A nanobody against Helicobacter polyamine aminopropyltransferase

The nanobody covers a patch of Helicobacter polyamine aminopropyltransferase built from short helices, a neighbouring strand and nearby loops. Leucine, isoleucine and methionine side chains lie there among charged and polar ones. The structures and binding effects described here are all model predictions, and experiments might show something different.

Target sequence: MWITKNYNEKFQQEYKIESKLLEASGIKHHLEIFNSQAFENIALIDDKILLKTMLPLQSELLAHISACSHKNPKKILIAGSFNLEIAFEFLRHSDLKVDFLQFDLKILESLISFFPHYQSVMQDKRFTLIPQQKEEFLQQNQTKTNFYDIIILENKTDFKAYESLLGEDGILVTKSPHLILETTEVKKQLELLDESFRVKMPFYIPMSLDIQDFYLFASKRFHPTADIMLQRADMLENLEYYHANLHLAAFVIPKEMRNTLFGAIRN

Starting nanobody: EVQLVESGGGLVQAGGSLRLSCVASGIDEFQISFAWYRQPPGNERDWVATIFSDFILYADSVKGRFTVSRDNAKNTLYLQMNSLEPEDTATYYCWDFNEDIWGQGTLVTVSS

Numbering is sequential along each chain and follows no antibody scheme. At the start, the binder's CDR2 lies against the target's helices and strand, CDR3 meets the target around Ile27, Phe103, Leu105 and Lys106, and framework Trp47 rests on target Pro131 and Gln132. Each design makes one mutation in the current lead, which is initially this starting nanobody.

We begin with Ser53→Asn in CDR2, where the serine only grazes target Glu109. The mutation leaves predicted affinity about as it is, and the lead stands. Asparagine does lie against Glu109, but a short, neutral side chain apparently gains little by doing so.

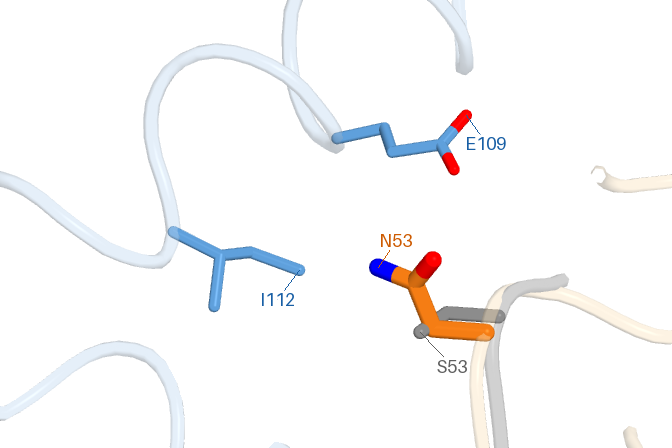
Ser53→Asn beside target Glu109 and Ile112, with the old side chain in gray, the new one in orange and target residues in blue. Only one of the repeated predictions is pictured each time, with dashes for its possible hydrogen bonds; the text counts only contacts that most of the models share.

Ser53→Lys replaces the same serine, with its marginal contact to target Glu109. Computed against the current lead, the change is positive for binding, and it is carried forward. Lysine reaches both Glu109 and Ile112 of the target, although the hydrogen bonds from binder Ser33 to target Glu109 and from the binder's Trp47 backbone to target Glu136 disappear. Its long chain and a positive charge near the glutamate probably outweigh those losses.

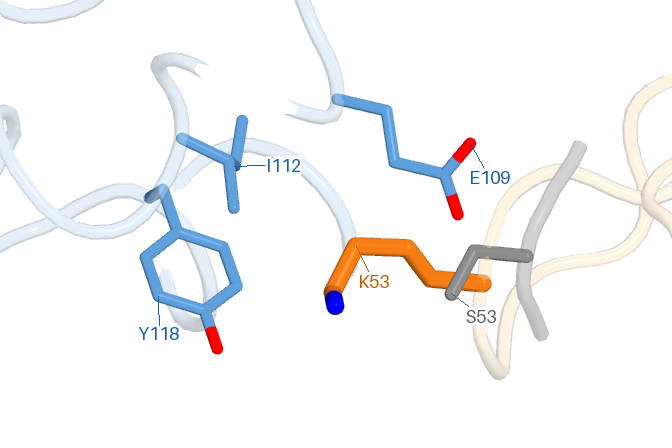
Ser53→Lys with target Glu109, Ile112 and Tyr118.

Asp100→Pro alters a CDR3 residue that rests on target Ile27. The model expects binding to fall sharply, and the mutation is dropped. No reliable complex emerges, so there are no new contacts to read. Proline removes a negative charge and constrains the backbone, either of which could upset the loop.

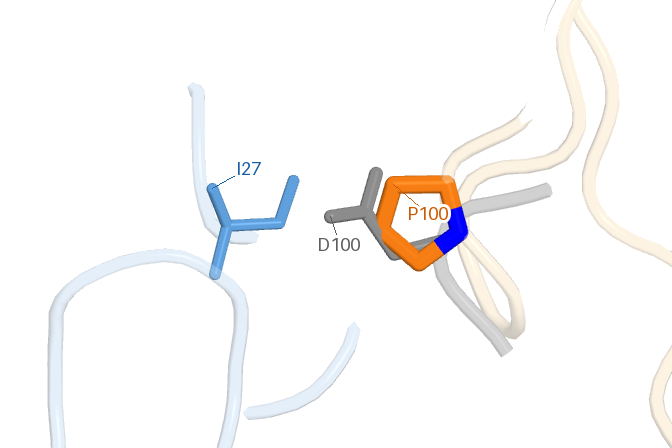
Asp100→Pro next to target Ile27.

Phe52→Ile changes a CDR2 ring nestled among target Leu105, Leu108, Glu109, Ile112, Met122 and Leu129. Incorporating it is predicted to reduce affinity, so phenylalanine stays. Isoleucine keeps only Glu109 and Ile112, and binder Leu57 slips off target Met122. New hydrogen bonds to Glu109 from binder Ser33 and Asn98 do not make up the difference, presumably because the smaller, branched side chain leaves a greasy pocket underfilled.

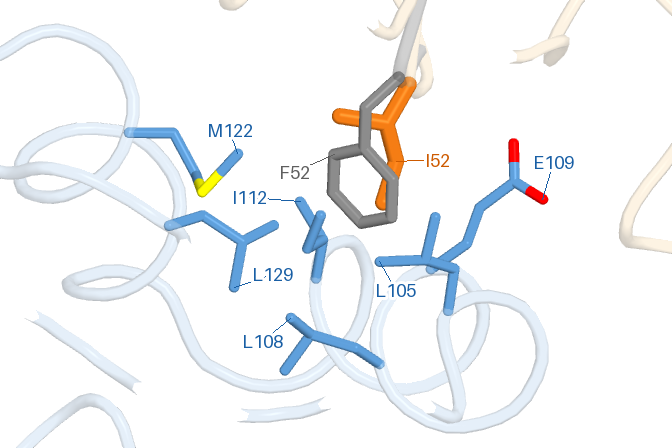
Phe52→Ile among target Leu105, Leu108, Glu109, Ile112, Met122 and Leu129.

Further along CDR2, Phe55→Pro replaces a ring lying over target Gln119, Met122 and Gln123. The variant shows greatly reduced binding in the prediction and is set aside. The model cannot place it with any confidence. Losing the ring's cover of the helix may be responsible, but proline could equally distort the CDR2 turn.

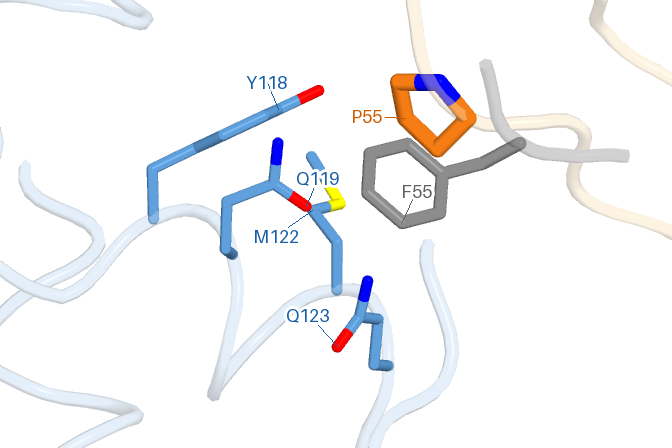
Phe55→Pro with target Tyr118, Gln119, Met122 and Gln123.

Leu57→Arg, also in CDR2, swaps out a leucine that touches target Met122 and Leu129. The binder is now expected to bind less readily, and the lead is unchanged. Arginine hydrogen-bonds to the target backbone at Met122, Asp124 and Phe127, while binder Arg45 gains a salt bridge to target Glu136 and binder Trp47 meets target Ile130. That looks generous, but the leucine's nonpolar contacts are gone, and stripping water from a charged group likely costs more than the new bonds repay.

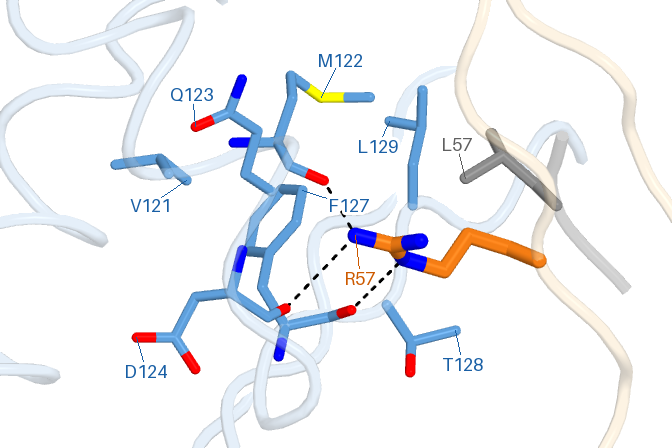
Leu57→Arg with target Met122, Asp124, Phe127, Leu129 and their neighbours.

Lys53→Gly removes the side chain that lies along target Glu109 and Ile112. This weakens predicted affinity by a large margin, and lysine is retained. Glycine scarcely reaches Glu109, and binder Leu57 loses target Met122, though binder Asn98 picks up target Lys106. The loss of reach and charge, perhaps with a floppier loop, would explain the drop.

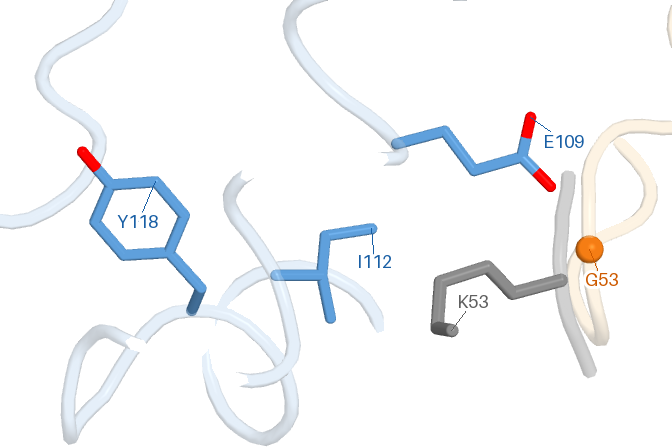
Lys53→Gly with target Glu109, Ile112 and Tyr118.

Asp100→Lys reverses the charge of the CDR3 residue beside target Ile27. Against the current lead, the computed outcome is strongly negative for binding, and the design is discarded. It yields no trustworthy docked structure. Repulsion from nearby target Lys106 is conceivable, but that is only a guess.

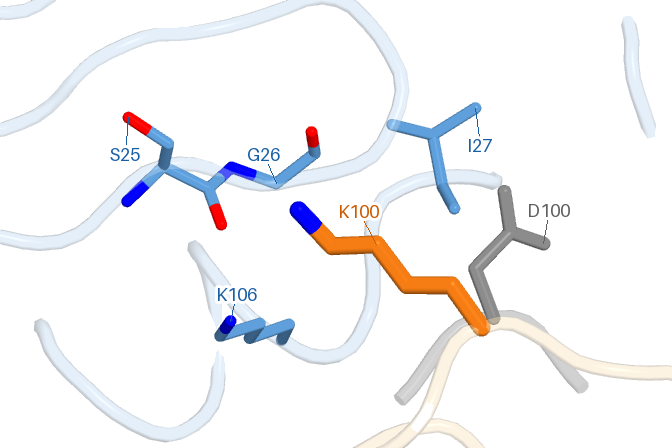
Asp100→Lys, laid onto the earlier design's pose, with target Ser25, Gly26, Ile27 and Lys106.

Lys53→Arg keeps the positive charge on the side chain touching target Glu109 and Ile112. Here the model expects binding to rise, and this design becomes the current lead. Arginine preserves those contacts, forms a salt bridge with Glu109, and both touches and hydrogen-bonds to target Tyr118. Its broad guanidinium group seems to engage partners that lysine does not.

The surroundings shift too. The binder's Trp47 backbone regains its hydrogen bond to target Glu136, although binder Asp46 comes close to that like charge. Binder Glu44, Phe52 and Leu57 lose touch with target Gln139, Ile112 and Met122, respectively.

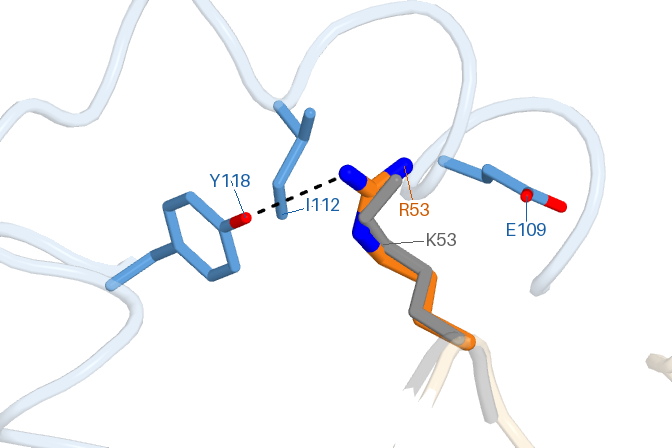
Lys53→Arg with target Glu109, Ile112 and Tyr118.

Phe52→Tyr adds a hydroxyl to the ring that now sits against target Leu105, Leu108, Glu109, Met122 and Leu129. Introducing it is predicted to cut affinity severely, so it goes no further. The model finds no convincing way to seat this variant. A snug, mostly nonpolar pocket may offer the hydroxyl neither room nor a partner.

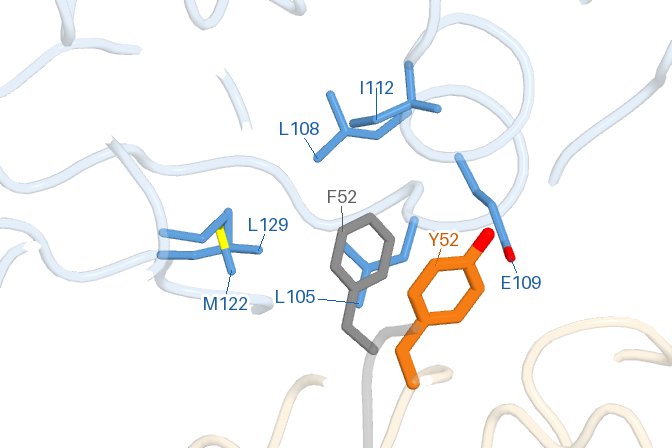
Phe52→Tyr, laid onto the earlier design's pose, with target Leu105, Leu108, Glu109, Ile112, Met122 and Leu129.

Asp100→Trp puts a large aromatic in place of the aspartate on target Ile27. The variant shows reduced binding in the model and is not kept. Tryptophan spreads across target Ser25, Gly26 and Ile27, and binder Phe97 gains target Phe103, so the contacts do not explain the decline. Since proline and lysine also fare worse, aspartate may contribute through its charge or by shaping CDR3.

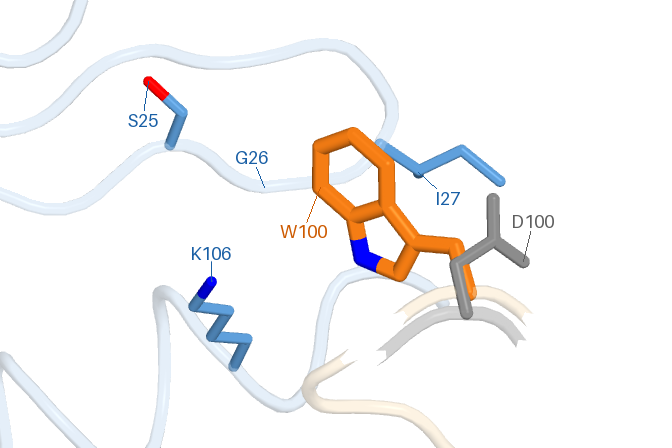
Asp100→Trp with target Ser25, Gly26, Ile27 and Lys106.

Phe52→Met exchanges the ring among the target's leucines, Glu109 and Met122 for a flexible chain. The binder is now predicted to bind far less readily, and phenylalanine remains. Methionine touches only Glu109. Binder Ser33 regains its hydrogen bond to that glutamate, but the binder's Arg53 salt bridge and Trp47 backbone bond are lost, and binder Glu44 replaces Asp46 near target Glu136. The ring may therefore position its neighbours as well as fill the pocket.

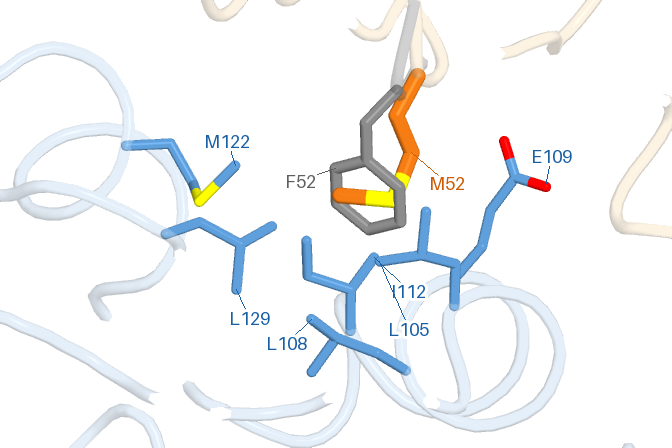
Phe52→Met among target Leu105, Leu108, Glu109, Ile112, Met122 and Leu129.

In CDR3, Phe97→Arg replaces a ring resting on target Leu105. The mutation weakens predicted affinity and is left behind. Arginine still touches Leu105, and binder Asp46 moves away from target Glu136, but the binder's Asn98 backbone loses a hydrogen bond to target Lys106 and its Asp100 leaves target Ile27. A flexible, charged chain is probably a poorer cover for leucine and a poorer brace for the loop.

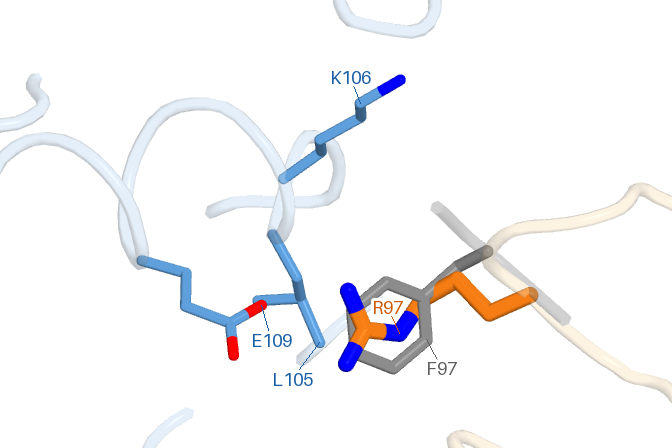
Phe97→Arg with target Leu105, Lys106 and Glu109.

Phe97→Leu offers a smaller hydrophobe at the same contact with target Leu105. Relative to the current lead, it is computed to be negative for binding, so the ring stays. Leucine also reaches Leu105, while binder Arg53 loses its hydrogen bond to target Tyr118. Being nonpolar is apparently not enough, and the ring's flat face may matter.

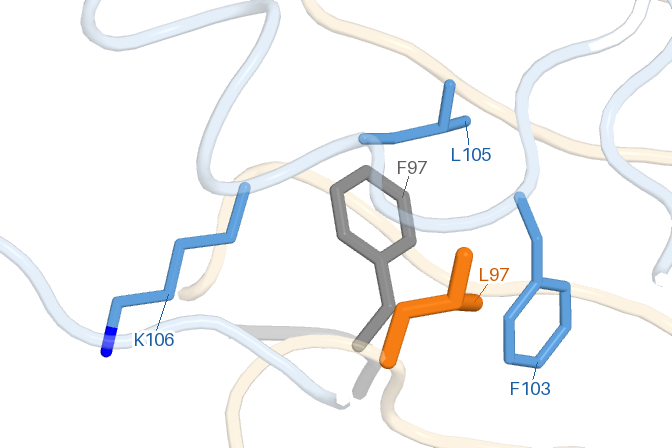
Phe97→Leu with target Phe103, Leu105 and Lys106.

Phe52→Leu again replaces the ring that contacts target Leu105, Leu108, Glu109, Met122 and Leu129. The model expects binding to fall steeply, and the lead holds. Like isoleucine, leucine touches only target Glu109 and Ile112. Binder Ser33 recovers its bond to Glu109, while binder Arg53 loses its bond to target Tyr118. None of the aliphatic replacements reaches the pocket's leucines, which suggests that the fit depends on phenylalanine's size and shape.

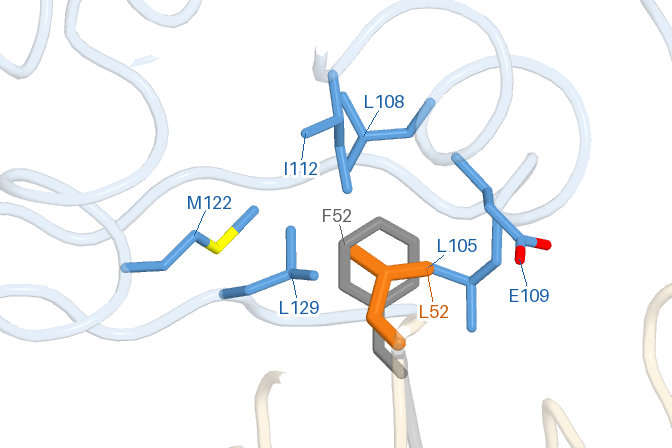
Phe52→Leu among target Leu105, Leu108, Glu109, Ile112, Met122 and Leu129.

Leu57→Phe enlarges a CDR2 side chain that, in the current lead, touches only target Leu129. Incorporating it is predicted to boost affinity, and this design takes over as the lead. The ring spans target Met122, Phe127, Thr128 and Leu129, probably covering the junction of helix and strand more fully than leucine, without arginine's charge.

Elsewhere, binder Phe52 recovers target Ile112, binder Trp47 gains target Ile130, and binder Asp46 moves from target Glu136 to Gln140. The backbone hydrogen bonds from binder Trp47 and Asn98 are lost, apparently an affordable price.

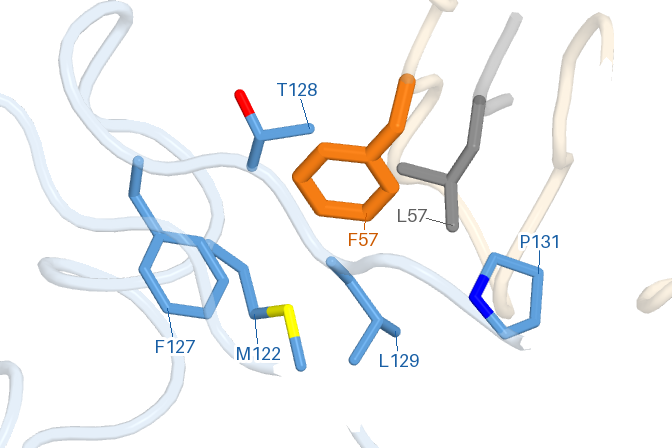
Leu57→Phe with target Met122, Phe127, Thr128, Leu129 and Pro131.

Phe97→Tyr adds a hydroxyl to the CDR3 ring on target Leu105. The variant shows essentially unchanged predicted binding, so the lead keeps phenylalanine. Tyrosine holds Leu105 and adds target Lys106, while binder Asn98 loses its hydrogen bond to target Glu109. The ring seems to be what counts here, with room for a hydroxyl that position 52 appears to lack.

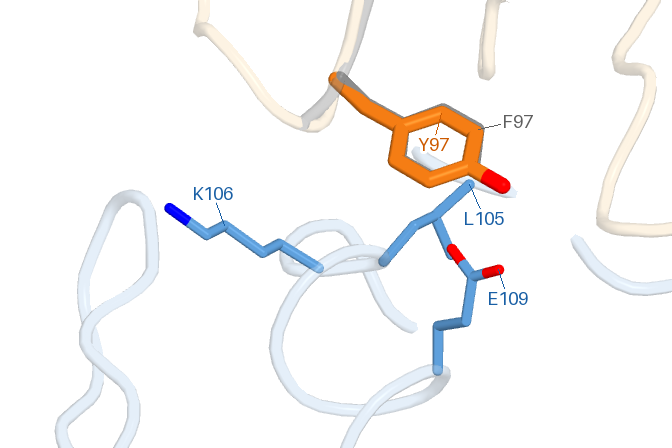
Phe97→Tyr with target Leu105, Lys106 and Glu109.

The best design overall carries Ser53→Arg, reached by way of lysine, and Leu57→Phe. It is predicted to bind far better than the starting nanobody, and its interface is modelled with confidence.

Final nanobody: EVQLVESGGGLVQAGGSLRLSCVASGIDEFQISFAWYRQPPGNERDWVATIFRDFIFYADSVKGRFTVSRDNAKNTLYLQMNSLEPEDTATYYCWDFNEDIWGQGTLVTVSS

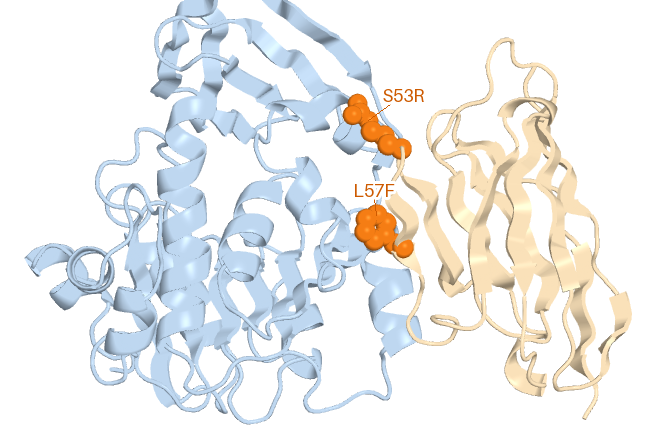
The whole final complex, with the target in pale blue, the binder in pale orange and the side chains that differ from the start as orange spheres.

The predictions favor a binder that covers this surface with aromatic rings, chiefly from CDR2. Binder position 52 wants phenylalanine in the pocket lined by target Leu105, Leu108, Ile112, Met122 and Leu129. Position 57 prefers phenylalanine against the target strand, and position 53 a long, positive side chain, best of all arginine, paired with target Glu109. Phe55 is worth keeping over target Met122 and Gln123, although only proline was tried there.

In CDR3, the predictions favor phenylalanine or tyrosine at 97, over target Leu105, and aspartate at 100, beside target Ile27. The binder's Trp95 and Asn98 also contact the target, as do framework Tyr37, Asp46, Trp47 and Asp60, the last through a salt bridge to target Lys75, but none of these was varied.

The modelled results argue against aliphatic side chains or tyrosine at 52, glycine at 53, proline at 55, arginine at 57, arginine or leucine at 97, and proline, lysine or tryptophan at 100. Above all, they discourage trading close nonpolar packing for extra hydrogen bonds.